Mutant by mutant: a helical minibinder against a Metallosphaera methyltransferase

Our target is a type 11 methyltransferase from Metallosphaera, and the chain we use may be just one domain of it. Enzymes of this broad class transfer methyl groups to other molecules.

The target sequence is: MPTYYPVKRMGITLDEQNFILKRLIQFKTEGDVLDIGSGNSLIPIQLSKAWNKKIIAADIWDEFPIELAKRNADEEKASVDFIRIERPNLKLPFPESSFSFIYSIMFVYNLRKNEREALFSEIHRVLKEGGSFLLVDPVIVRKERKELKGFTETLYREENALFYYLAKKVNRPS

The site has three neighbouring parts. The first is the stretch from Val7 to Glu16, with basic Lys8 and Arg9 at one end and acidic Asp15 and Glu16 at the other. The second runs from Tyr109 to Arg116 and is rich in positive charge: Arg112, Lys113 and Arg116. Between them lies a mostly nonpolar floor, made of Pro138, Val139, Ile140 and Val141 together with Ala161 and Leu162, with polar Asn160 at its edge.

The binder is a 66-residue minibinder, and it begins as follows.

The starting sequence is: MSLKERIVESFREEAKRKKGREVSFLKIQEENGFKFDPDKSTEEEKKMLRELLFEFRQIKKEARKQ

Modelled complex:
């Protein structure tokens, strides 16, 4: 049975997920990891297995059913915890400085500006000092990355109509 | 020919001419008048963006197999 069988209205194909997975797998980190916009959860499931680490998968779950994502993790015997986040504030139910690495793939481009600002603020809050955030979205919206405050770019790349923006958390006075 | 079809055809022509070398997703879409704005986009425009991303990648992959 295909564990990652796409349902209608998923914003990303399995081929695209695998392409991105190959880029992500080399960014192994020692601390806790959060996936934002998890969908069918191919990426957090495969990273959890590759890194031998629990990953937290967060989504709105309006385009892919959370129960099917949980089933995918169970069938793969992967250590993934699932949480629901809510528009428009997209609050992350974690304390400040909880994660060493956070990534969001093909999710943020679906948000309005106020929602992106809220989410980026929450990402900054829950990242540890020196922690990293990876944003991957279509190049056509690459300007959205400039809305991140309190980060320093460590990598920027465009490939296959996606941009990859990796940034490290820094504290900035308001 | 629909906007999507014009853009996809433009991808094909550029990919053939460049044999899979870097084809500009942004430039071809702008030349055909498609401009995706995440703050104003309709569900139809979001669907079109996803379909164009898929077609773009398939066309590039096929052009590199030559």
């Amino acid at each position: 049975m295909p564990t990652y069988y796409p349902v209608k209205r998923m914003g990303i194909t399995l081929d695209e997920q695998n392409f991105i997975l190959k880029r992500l797998i080399q960014f192994k980190t020692e601390g806790d990891v959060l996936d934002i916009g998890s969908g069918n959860s191919l990426i957090p499931i495969q990273l959890s297995k590759a890194w031998n680490k629990k990953i937290i998968a967060a989504d709105i779950w309006d385009e892919f059913p959370i129960e099917l994502a949980k089933r995918n993790a169970d069938e793969e015997k992967a250590s993934v915890d699932f949480i629901r986040i809510e528009r428009p504030n997209l609050k992350l139910p974690f304390p400040e400085s909880s994660f060493s690495f956070i990534y969001s793939i093909m999710f943020v481009y679906n948000l309005r500006k106020n929602e992106r600002e809220a989410l980026f603020s929450e990402i900054h809050r829950v990242l540890k000092e020196g922690g990293s955030f990876l944003l991957v979205d279509p190049v056509i919206v690459r300007k959205e990355r400039k809305e991140l405050k309190g980060f320093t770019e460590t990598l920027y790349r465009e490939e296959n109509a996606l941009f990859y923006y990796l940034a490290k958390k820094v504290n900035r006075p308001s | 020919m629909s906007l999507k079809e014009r853009i996809v055809e433009s991808f094909r022509e550029e990919a053939k001419r460049k044999k899979g070398r870097e084809v500009s997703f942004l430039k071809i879409q702008e030349e055909n008048g498609f401009k995706f704005d995440p703050d104003k986009s309709t569900e139809e425009e979001k669907k079109m963006l996803r379909e164009l991303l898929f077609e773009f990648r398939q066309i590039k992959k096929e052009a590199r197999k030559q």

Its third helix does much of the work. Leu49 and Leu53 lie on the nonpolar floor, Phe54 reaches target Thr13, Phe56 meets Asn160 and Ala161, and Arg57 and Lys61 pair with target Glu16 and Asp15. A loop brings Phe36, Pro38, Asp39 and Ser41 to the basic stretch, while Phe25 and Leu26 on helix 2 add nonpolar contacts. Every structure here is modelled, and every verdict on binding is a prediction from a computed view of the interface, not a measurement. Each mutant is built on the reference, the best design so far, and replaces it only if it is predicted to bind better.

1. The first mutant combines Leu26→Thr + Lys46→Arg. Predicted affinity stays about level, so the starting design remains the reference. On helix 2, Leu26 touches target Val139 and Ile140; Thr26 keeps only Ile140. On helix 3, residue 46 is a positive charge near the target's Arg112 both before and after. Elsewhere, binder Glu55 gains a salt bridge with target Lys8, which may offset the thinner contact at position 26.

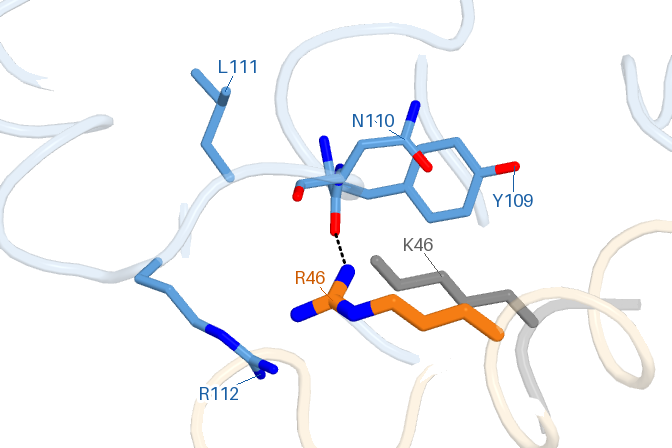
Close-up of Lys46→Arg, with the old side chain in gray, the new one in orange, and target residues Tyr109, Asn110, Leu111 and Arg112 in blue. The close-ups each come from a single predicted structure, whose polar contacts are dashed; only those that persist from model to model count as bonds in the text.

2. Next comes Leu26→Thr alone. This replacement is predicted to impair binding, and the reference stands. Leu26 rests on Val139 and Ile140 of the target, but the model gives no dependable placement for Thr26, so its new contacts are unknown. Thr is smaller and more polar than Leu, which probably makes it a weaker partner for those two nonpolar residues. The first mutant carried the same change without a clear loss, so its Arg46 may have compensated.

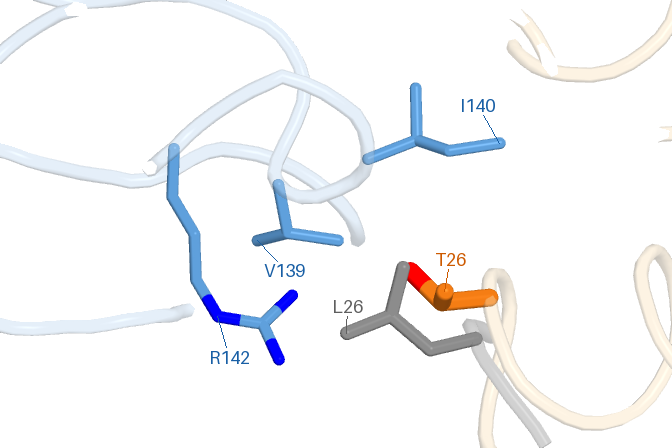
Close-up of Leu26→Thr beside target residues Val139, Ile140 and Arg142.

3. The third mutant is Asp39→Phe + Leu53→His. Predicted affinity decreases sharply, and the reference is kept. In the reference, loop residue Asp39 forms a salt bridge with target Arg116, and its side chain hydrogen-bonds to the backbone of Lys113. Leu53, on helix 3, packs against Pro138 and Ala161. Neither new side chain settles into a pose we can trust. Phe has no charge to offer Arg116, a likely part of the problem, though the pair cannot be untangled.

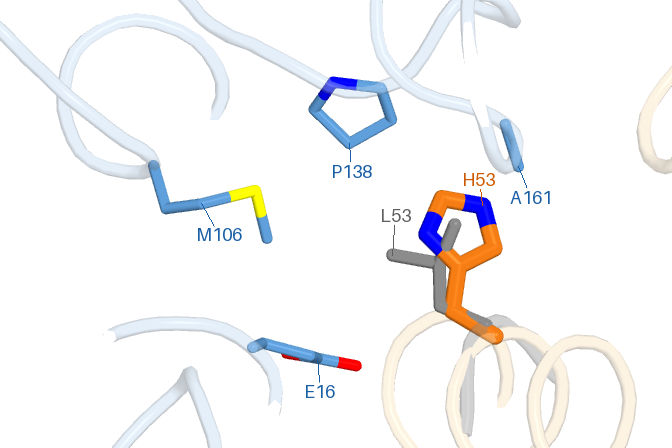
Close-up of Leu53→His, laid onto the earlier design's pose, with target residues Glu16, Met106, Pro138 and Ala161.

4. The same two positions change again, this time as Asp39→Glu + Leu53→Gly. The predicted effect is strongly negative, and the reference does not move. Glu39 keeps the negative charge that faces Lys113 and Arg116, but on a longer side chain, and Gly53 has no side chain at all to cover Pro138 and Ala161. Neither residue is placed with confidence. The bare spot left by Gly is a plausible cause, but Glu39 may contribute too.

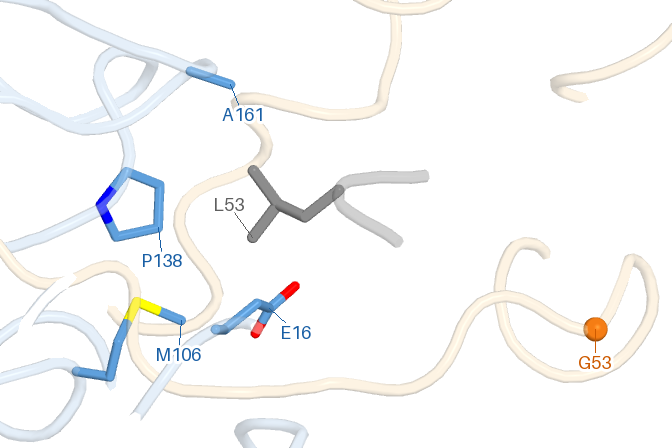
Close-up of Leu53→Gly, laid onto the earlier design's pose, with target residues Glu16, Met106, Pro138 and Ala161.

5. Now consider Pro38→Met + Arg50→Gln. This mutant is predicted to bind far worse, so we stay with the reference. Pro38 sits in the loop, packing on target Val141 while its backbone hydrogen-bonds to Arg112. Arg50, on helix 3, packs on Gly11. The model is unsure where either replacement goes. One possible reason is that Met is much more flexible than Pro and may hold this stretch of loop less firmly; the share owed to Gln50 is unknown.

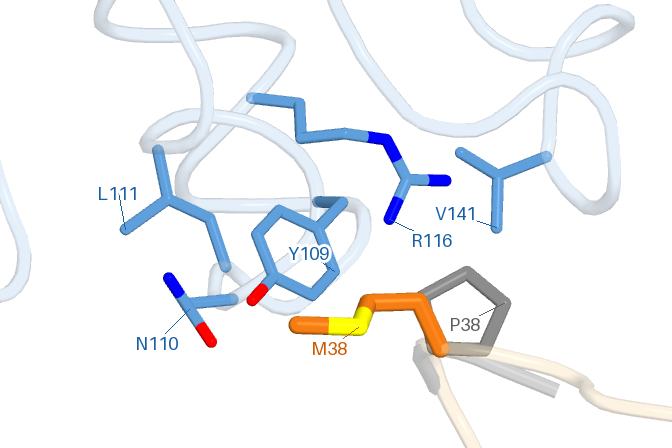
Close-up of Pro38→Met, laid onto the earlier design's pose, with target residues Tyr109, Asn110, Leu111, Arg116 and Val141.

6. Here the replacements are Leu49→Tyr + Lys61→Asn, both on helix 3. Together they are predicted to impair binding, and the reference is unchanged. Leu49 fits against Tyr109, Pro138 and Ile140 of the target, and Lys61 forms a salt bridge with Asp15. Both new side chains lack a reliable position. Asn is neutral, so it cannot replace the salt bridge, which may explain part of the loss; Tyr49 could account for the rest.

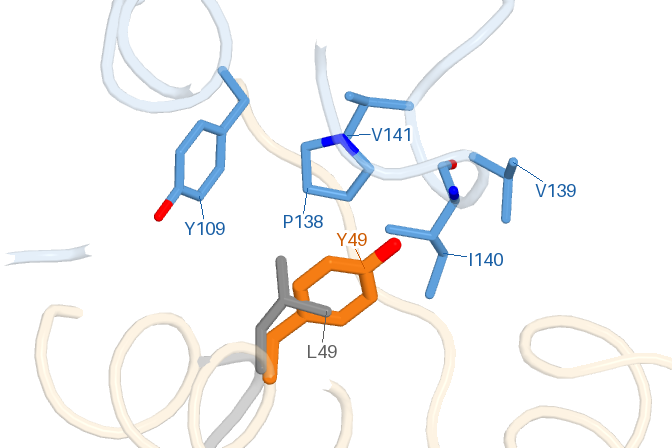
Close-up of Leu49→Tyr, laid onto the earlier design's pose, with target residues Tyr109, Pro138, Val139, Ile140 and Val141.

7. A single replacement follows, Arg57→Gln. Predicted affinity decreases by a large margin, and the reference holds. Arg57 is a busy helix 3 residue: it forms a salt bridge with target Glu16, its side chain hydrogen-bonds to the backbone of Asn160, and it also packs on Leu162. Gln57 has no trustworthy placement. Because Gln is uncharged, the salt bridge must go, and in this setting nothing visible makes up for it.

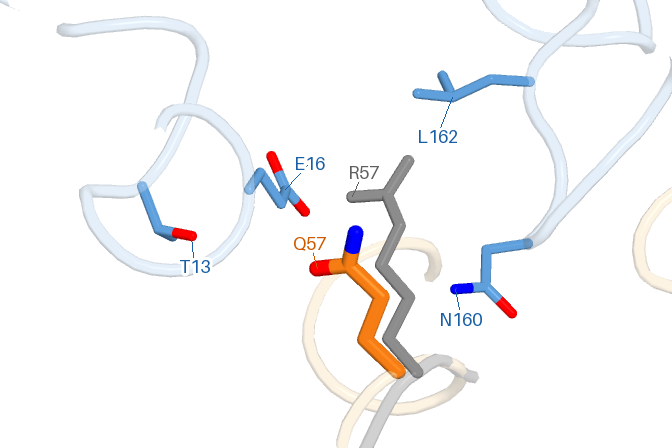
Close-up of Arg57→Gln, laid onto the earlier design's pose, with target residues Thr13, Glu16, Asn160 and Leu162.

8. This mutant is Lys46→Arg + Phe56→Tyr. It is predicted to improve binding, and it becomes the new reference. The contacts hardly explain why. Arg46 is still a positive charge near the target's Arg112, and Tyr56, like Phe56, packs on Asn160 and Ala161. Tyr keeps the aromatic ring and adds a polar hydroxyl, which may suit a spot beside polar Asn160. Still, the two changes arrive together, and neither can claim the gain.

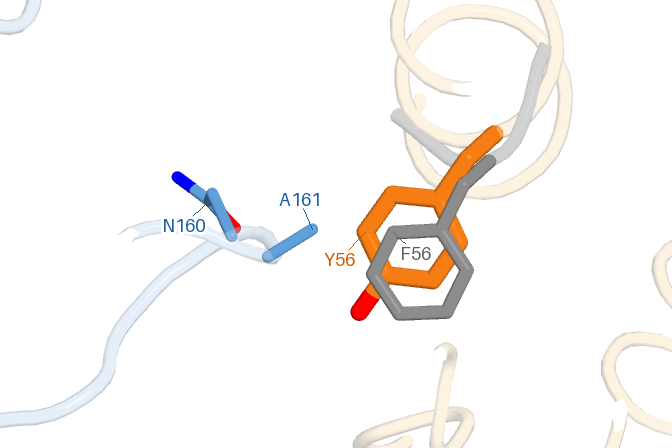
Close-up of Phe56→Tyr with target residues Asn160 and Ala161.

9. Arg57→Gln returns, now on a reference that carries Arg46 and Tyr56. This time predicted affinity increases greatly, and the mutant becomes the reference. In this setting Arg57 touches only Glu16, by packing and a salt bridge. Gln57 gives up the salt bridge but packs on Ile12 and Glu16, and its side chain hydrogen-bonds to Thr13 and to the backbones of Thr13 and Asn160. Phe54 also gains contact with Val7 and Ile12. A neutral polar side chain that makes several hydrogen bonds may be worth more here than one charge pair. Why the background matters so much is not clear from the contacts.

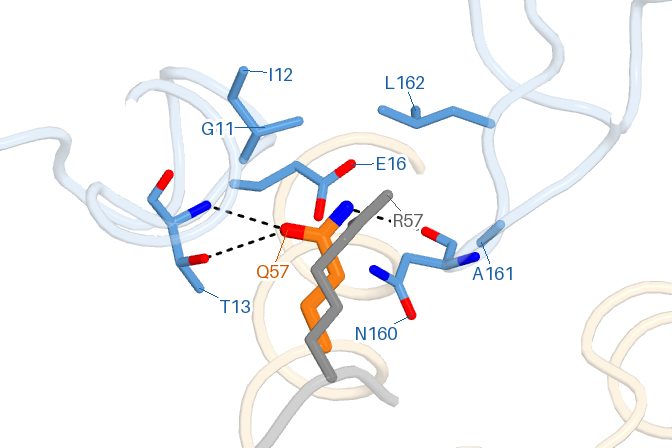
Close-up of Arg57→Gln with target residues Gly11, Ile12, Thr13, Glu16, Asn160, Ala161 and Leu162.

10. Next is Glu22→Asp + Gln58→Glu. The predicted effect is positive, and this mutant is carried forward as the reference. Residue 22, in a loop, has no steady contact with the target before or after. Residue 58, on helix 3, packs on target Thr13 as Gln and again as Glu. Meanwhile Phe54 loses Ile12, and Lys61 no longer packs on Asp15. The contact picture therefore does not account for the improvement, and the credit stays shared.

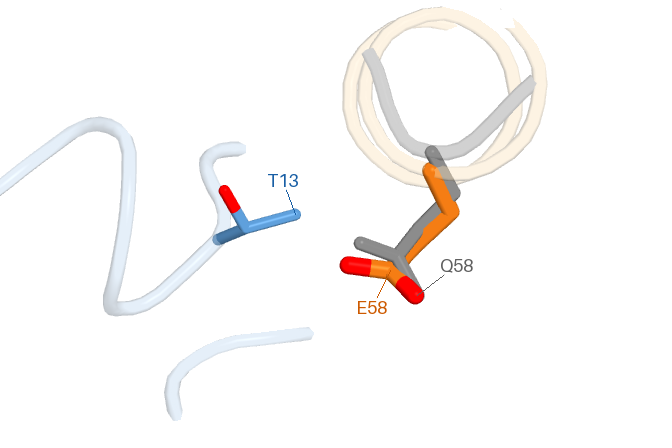
Close-up of Gln58→Glu with target residue Thr13.

11. Leu26→Thr is tried alone once more, on the updated reference. Predicted affinity is essentially unchanged, so the reference stays put. Thr26 retains Ile140 but drops Val139, just as in the first mutant. Nearby, Leu53 trades Pro138 for contacts with Gly11, Met106 and Leu162. That shift may balance what the smaller, more polar Thr gives up.

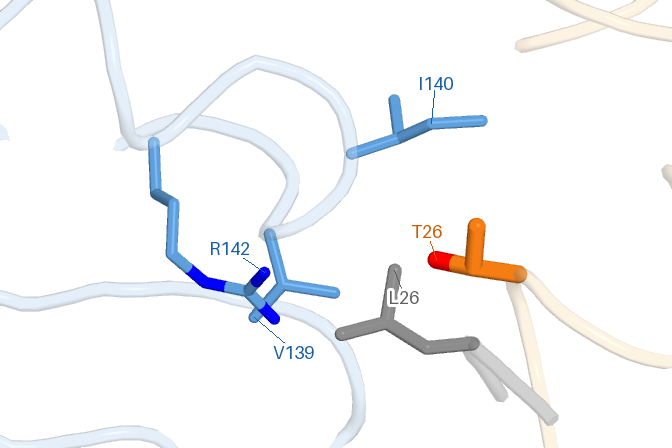
Close-up of Leu26→Thr with target residues Val139, Ile140 and Arg142.

12. This mutant takes Arg46→Gln + Tyr56→Phe. It is predicted to impair binding severely, and the reference remains. Arg46 packs on target Asn110 despite sitting near the like charge of Arg112, while Tyr56 covers Asn160 and Ala161. Neither replacement has a dependable pose. Gln46 removes the like charge near Arg112, yet the outcome is poor, so that proximity does not look like a serious fault. Phe56 restores the starting residue, and its part in the loss cannot be separated out.

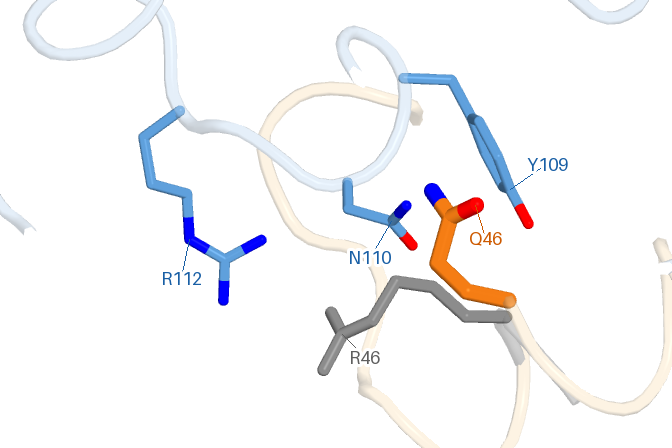
Close-up of Arg46→Gln, laid onto the earlier design's pose, with target residues Tyr109, Asn110 and Arg112.

13. Two nonpolar positions change here, Phe25→Leu + Leu53→Tyr. Predicted affinity decreases, and we return to the reference. Leu25 still packs on Ala161. Tyr53 looks busy, with a hydrogen bond to target Glu16 and contacts to Met106, Ala161 and Leu162, but it leaves Pro138. Around it, Leu26 loses Val139 and Phe36 loses Tyr109. The bulkier Tyr may disturb its neighbours, so that new contacts in one place cost others elsewhere.

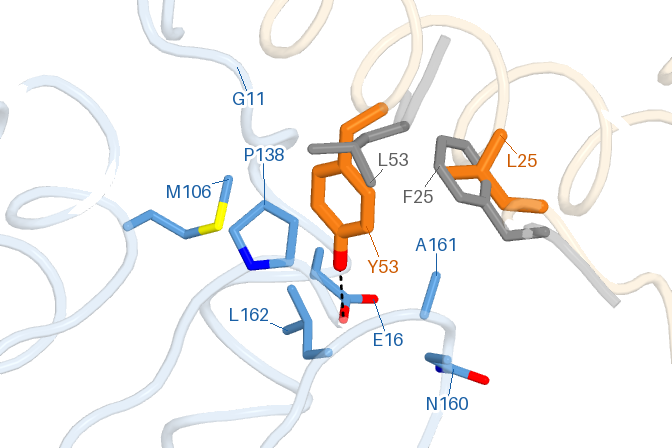
Close-up of Leu53→Tyr and Phe25→Leu with target residues Gly11, Glu16, Met106, Pro138, Asn160, Ala161 and Leu162.

14. Leu26→Thr + Phe54→His comes next. The predicted change is negligible, and the reference is retained. Thr26 again keeps Ile140 alone. Phe54 packs on Val7, Lys8 and Thr13; His54 holds on to Lys8 and Thr13 but not Val7, and Glu55 loses its salt bridge with Lys8. Since His is also aromatic, it may preserve enough of the original contact to be tolerated.

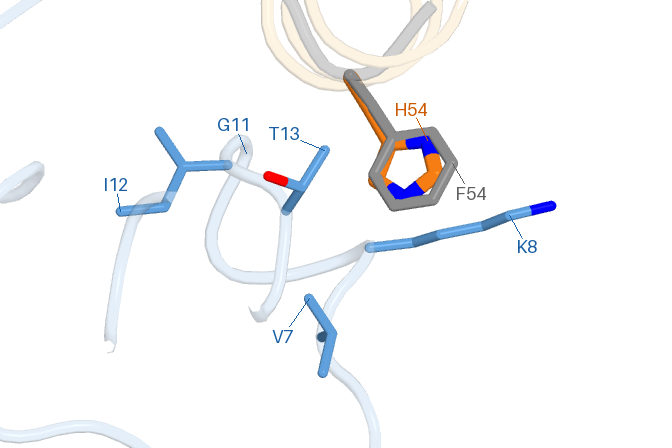
Close-up of Phe54→His with target residues Val7, Lys8, Gly11, Ile12 and Thr13.

15. Now we test Ser41→Glu + Glu58→Arg. Predicted affinity falls steeply, and the reference is kept. In the loop, Ser41 hydrogen-bonds to target Arg112 through both its backbone and its side chain. Glu41 has only slight contact with Arg112, and Pro38 loses its own backbone hydrogen bond there. On helix 3, Arg58 makes little contact with Thr13. Glu is larger than Ser, and that extra size may upset a compact arrangement, despite a charge that ought to attract Arg112.

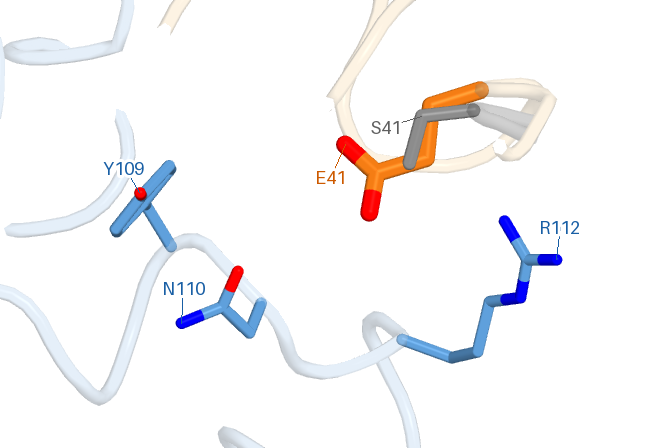
Close-up of Ser41→Glu with target residues Tyr109, Asn110 and Arg112.

16. Position 41 changes again, in Ser41→Asp + Lys61→Met. The predicted effect is strongly negative, and the reference survives. Asp41 does form a salt bridge with Arg112, but the hydrogen bonds that Ser41 made are gone. At the far end of helix 3, Met61 has little hold on Asp15, where Lys61 had a salt bridge. Met carries no charge, so losing that pair is one likely cost, though Asp41 may also be to blame.

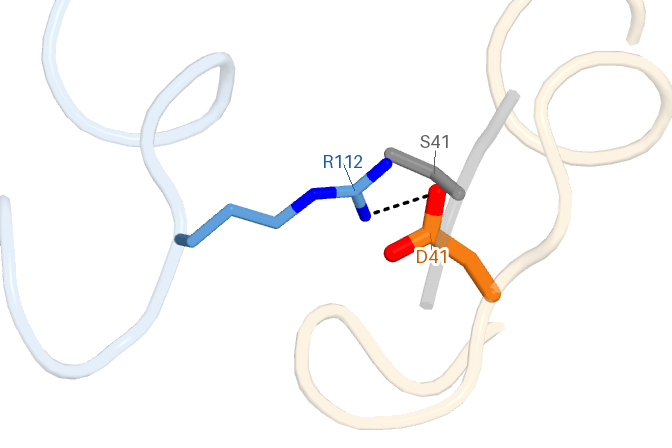
Close-up of Ser41→Asp with target residue Arg112.

17. The next pair is Leu26→Met + Leu49→Arg. It is predicted to bind much more weakly, and the reference stays. Leu26 lies on Val139 and Ile140, and Leu49 on Tyr109, Pro138 and Ile140. The model cannot place either new side chain with confidence. Arg brings a positive charge to a largely nonpolar patch, which is a reasonable suspect, while the effect of Met26 remains unknown.

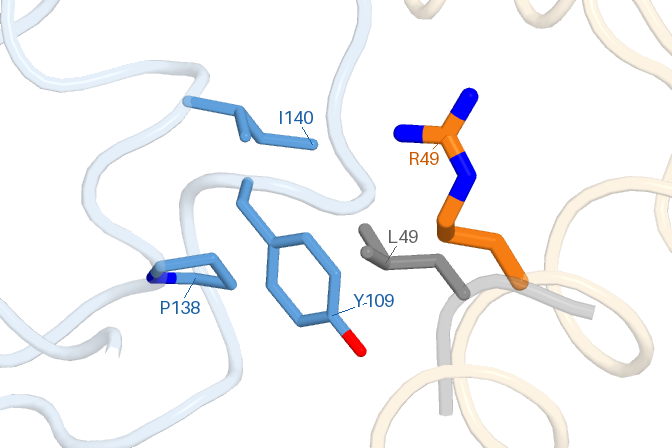
Close-up of Leu49→Arg with target residues Tyr109, Pro138 and Ile140.

18. Four replacements arrive together: Arg21→Gly + Leu26→Thr + Gln29→Leu + Lys60→Leu. Binding is predicted to improve, and this mutant becomes the reference. Its listed contacts mostly shrink. Thr26 and Leu29 make only marginal contact with the floor around Ile140, residue 21 has no steady contact either way, and Leu60 gives up the hydrogen bond Lys60 made to Asn160. Arg64 now hydrogen-bonds to Asn160, perhaps covering for Lys60. On the same reference, Leu26→Thr alone changed little, so the gain probably needs one or more of the other three.

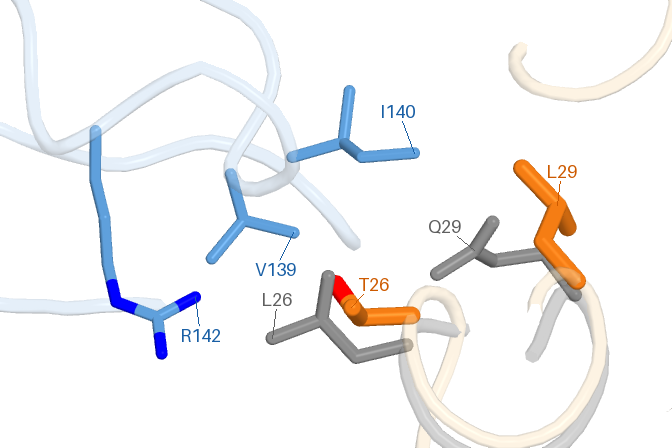
Close-up of Leu26→Thr and Gln29→Leu with target residues Val139, Ile140 and Arg142.

19. This mutant is Asp39→Ser + Arg46→Ser. Predicted affinity drops heavily, and the reference is not replaced. Asp39 had a salt bridge with target Arg116 and a side-chain hydrogen bond to the backbone of Lys113; Ser39 keeps only faint contact with that basic stretch. Ser46 likewise almost loses Asn110. Ser is short and neutral, so it cannot stand in for Asp's charge, though the change at 46 may add to the damage.

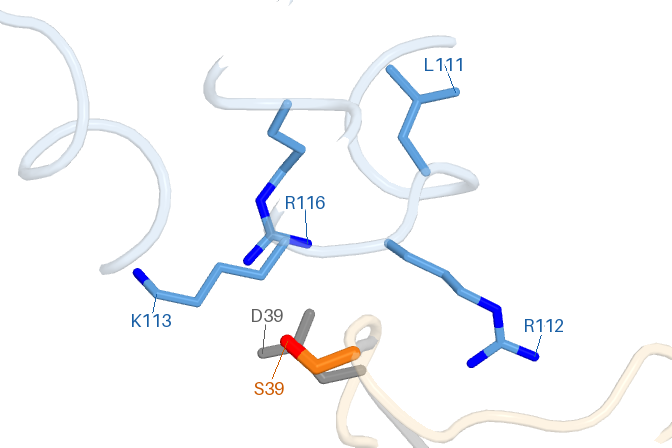
Close-up of Asp39→Ser with target residues Leu111, Arg112, Lys113 and Arg116.

The best design overall is therefore mutant 18, which is predicted to bind far better than the starting design. It carries Arg21→Gly, Glu22→Asp, Leu26→Thr, Gln29→Leu, Lys46→Arg, Phe56→Tyr, Arg57→Gln, Gln58→Glu and Lys60→Leu.

The final sequence is: MSLKERIVESFREEAKRKKGGDVSFTKILEENGFKFDPDKSTEEERKMLRELLFEYQEILKEARKQ

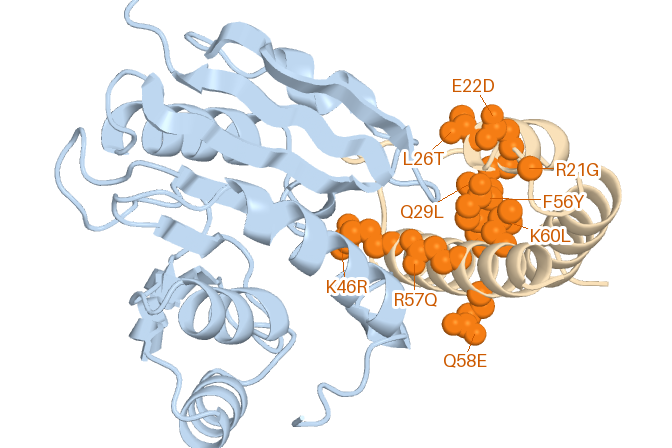
The whole final complex, with the target in pale blue, the binder in pale orange, and the side chains that differ from the start shown as orange spheres.

So what does this target want from a binder? Against the basic stretch, the predictions favor Asp39, whose negative charge meets Lys113 and Arg116. Phe, Glu and Ser there all belong to much weaker mutants, though always with a second change. Next to it, small Ser41 and rigid Pro38 look worth keeping. An acid at 41 may seem natural beside Arg112, but both acidic versions fare badly, again in pairs.

On the nonpolar floor, the predictions favor Leu at 49 and 53. Tyr or Arg at 49, and His, Gly or Tyr at 53, all appear in losing mutants. Position 26 is more forgiving: Thr costs affinity in the starting design but is tolerated later. Position 54 seems to accept either Phe or His, both aromatic.

Along the rest of helix 3, Gln57 is the clearest lesson, because it was tested alone. It is strongly unfavorable in the starting design and strongly favorable once Arg46 and Tyr56 are present, so a rejected replacement can deserve a second look when its surroundings change. Arg46 and Tyr56 are favored as a pair, without proof of what each contributes. Glu58 comes with a gain and Arg58 with a loss, both in company. Lys61 is best kept as a positive charge facing Asp15, since neutral Asn and Met both accompany losses.

What the predictions advise against, then, is giving up the charge pairs at 39 and 61, putting bulk or charge where Leu49 and Leu53 meet the floor, and judging a design by its number of contacts alone. Tyr53 gained contacts in a weaker mutant, while the final design improved even as several contacts faded.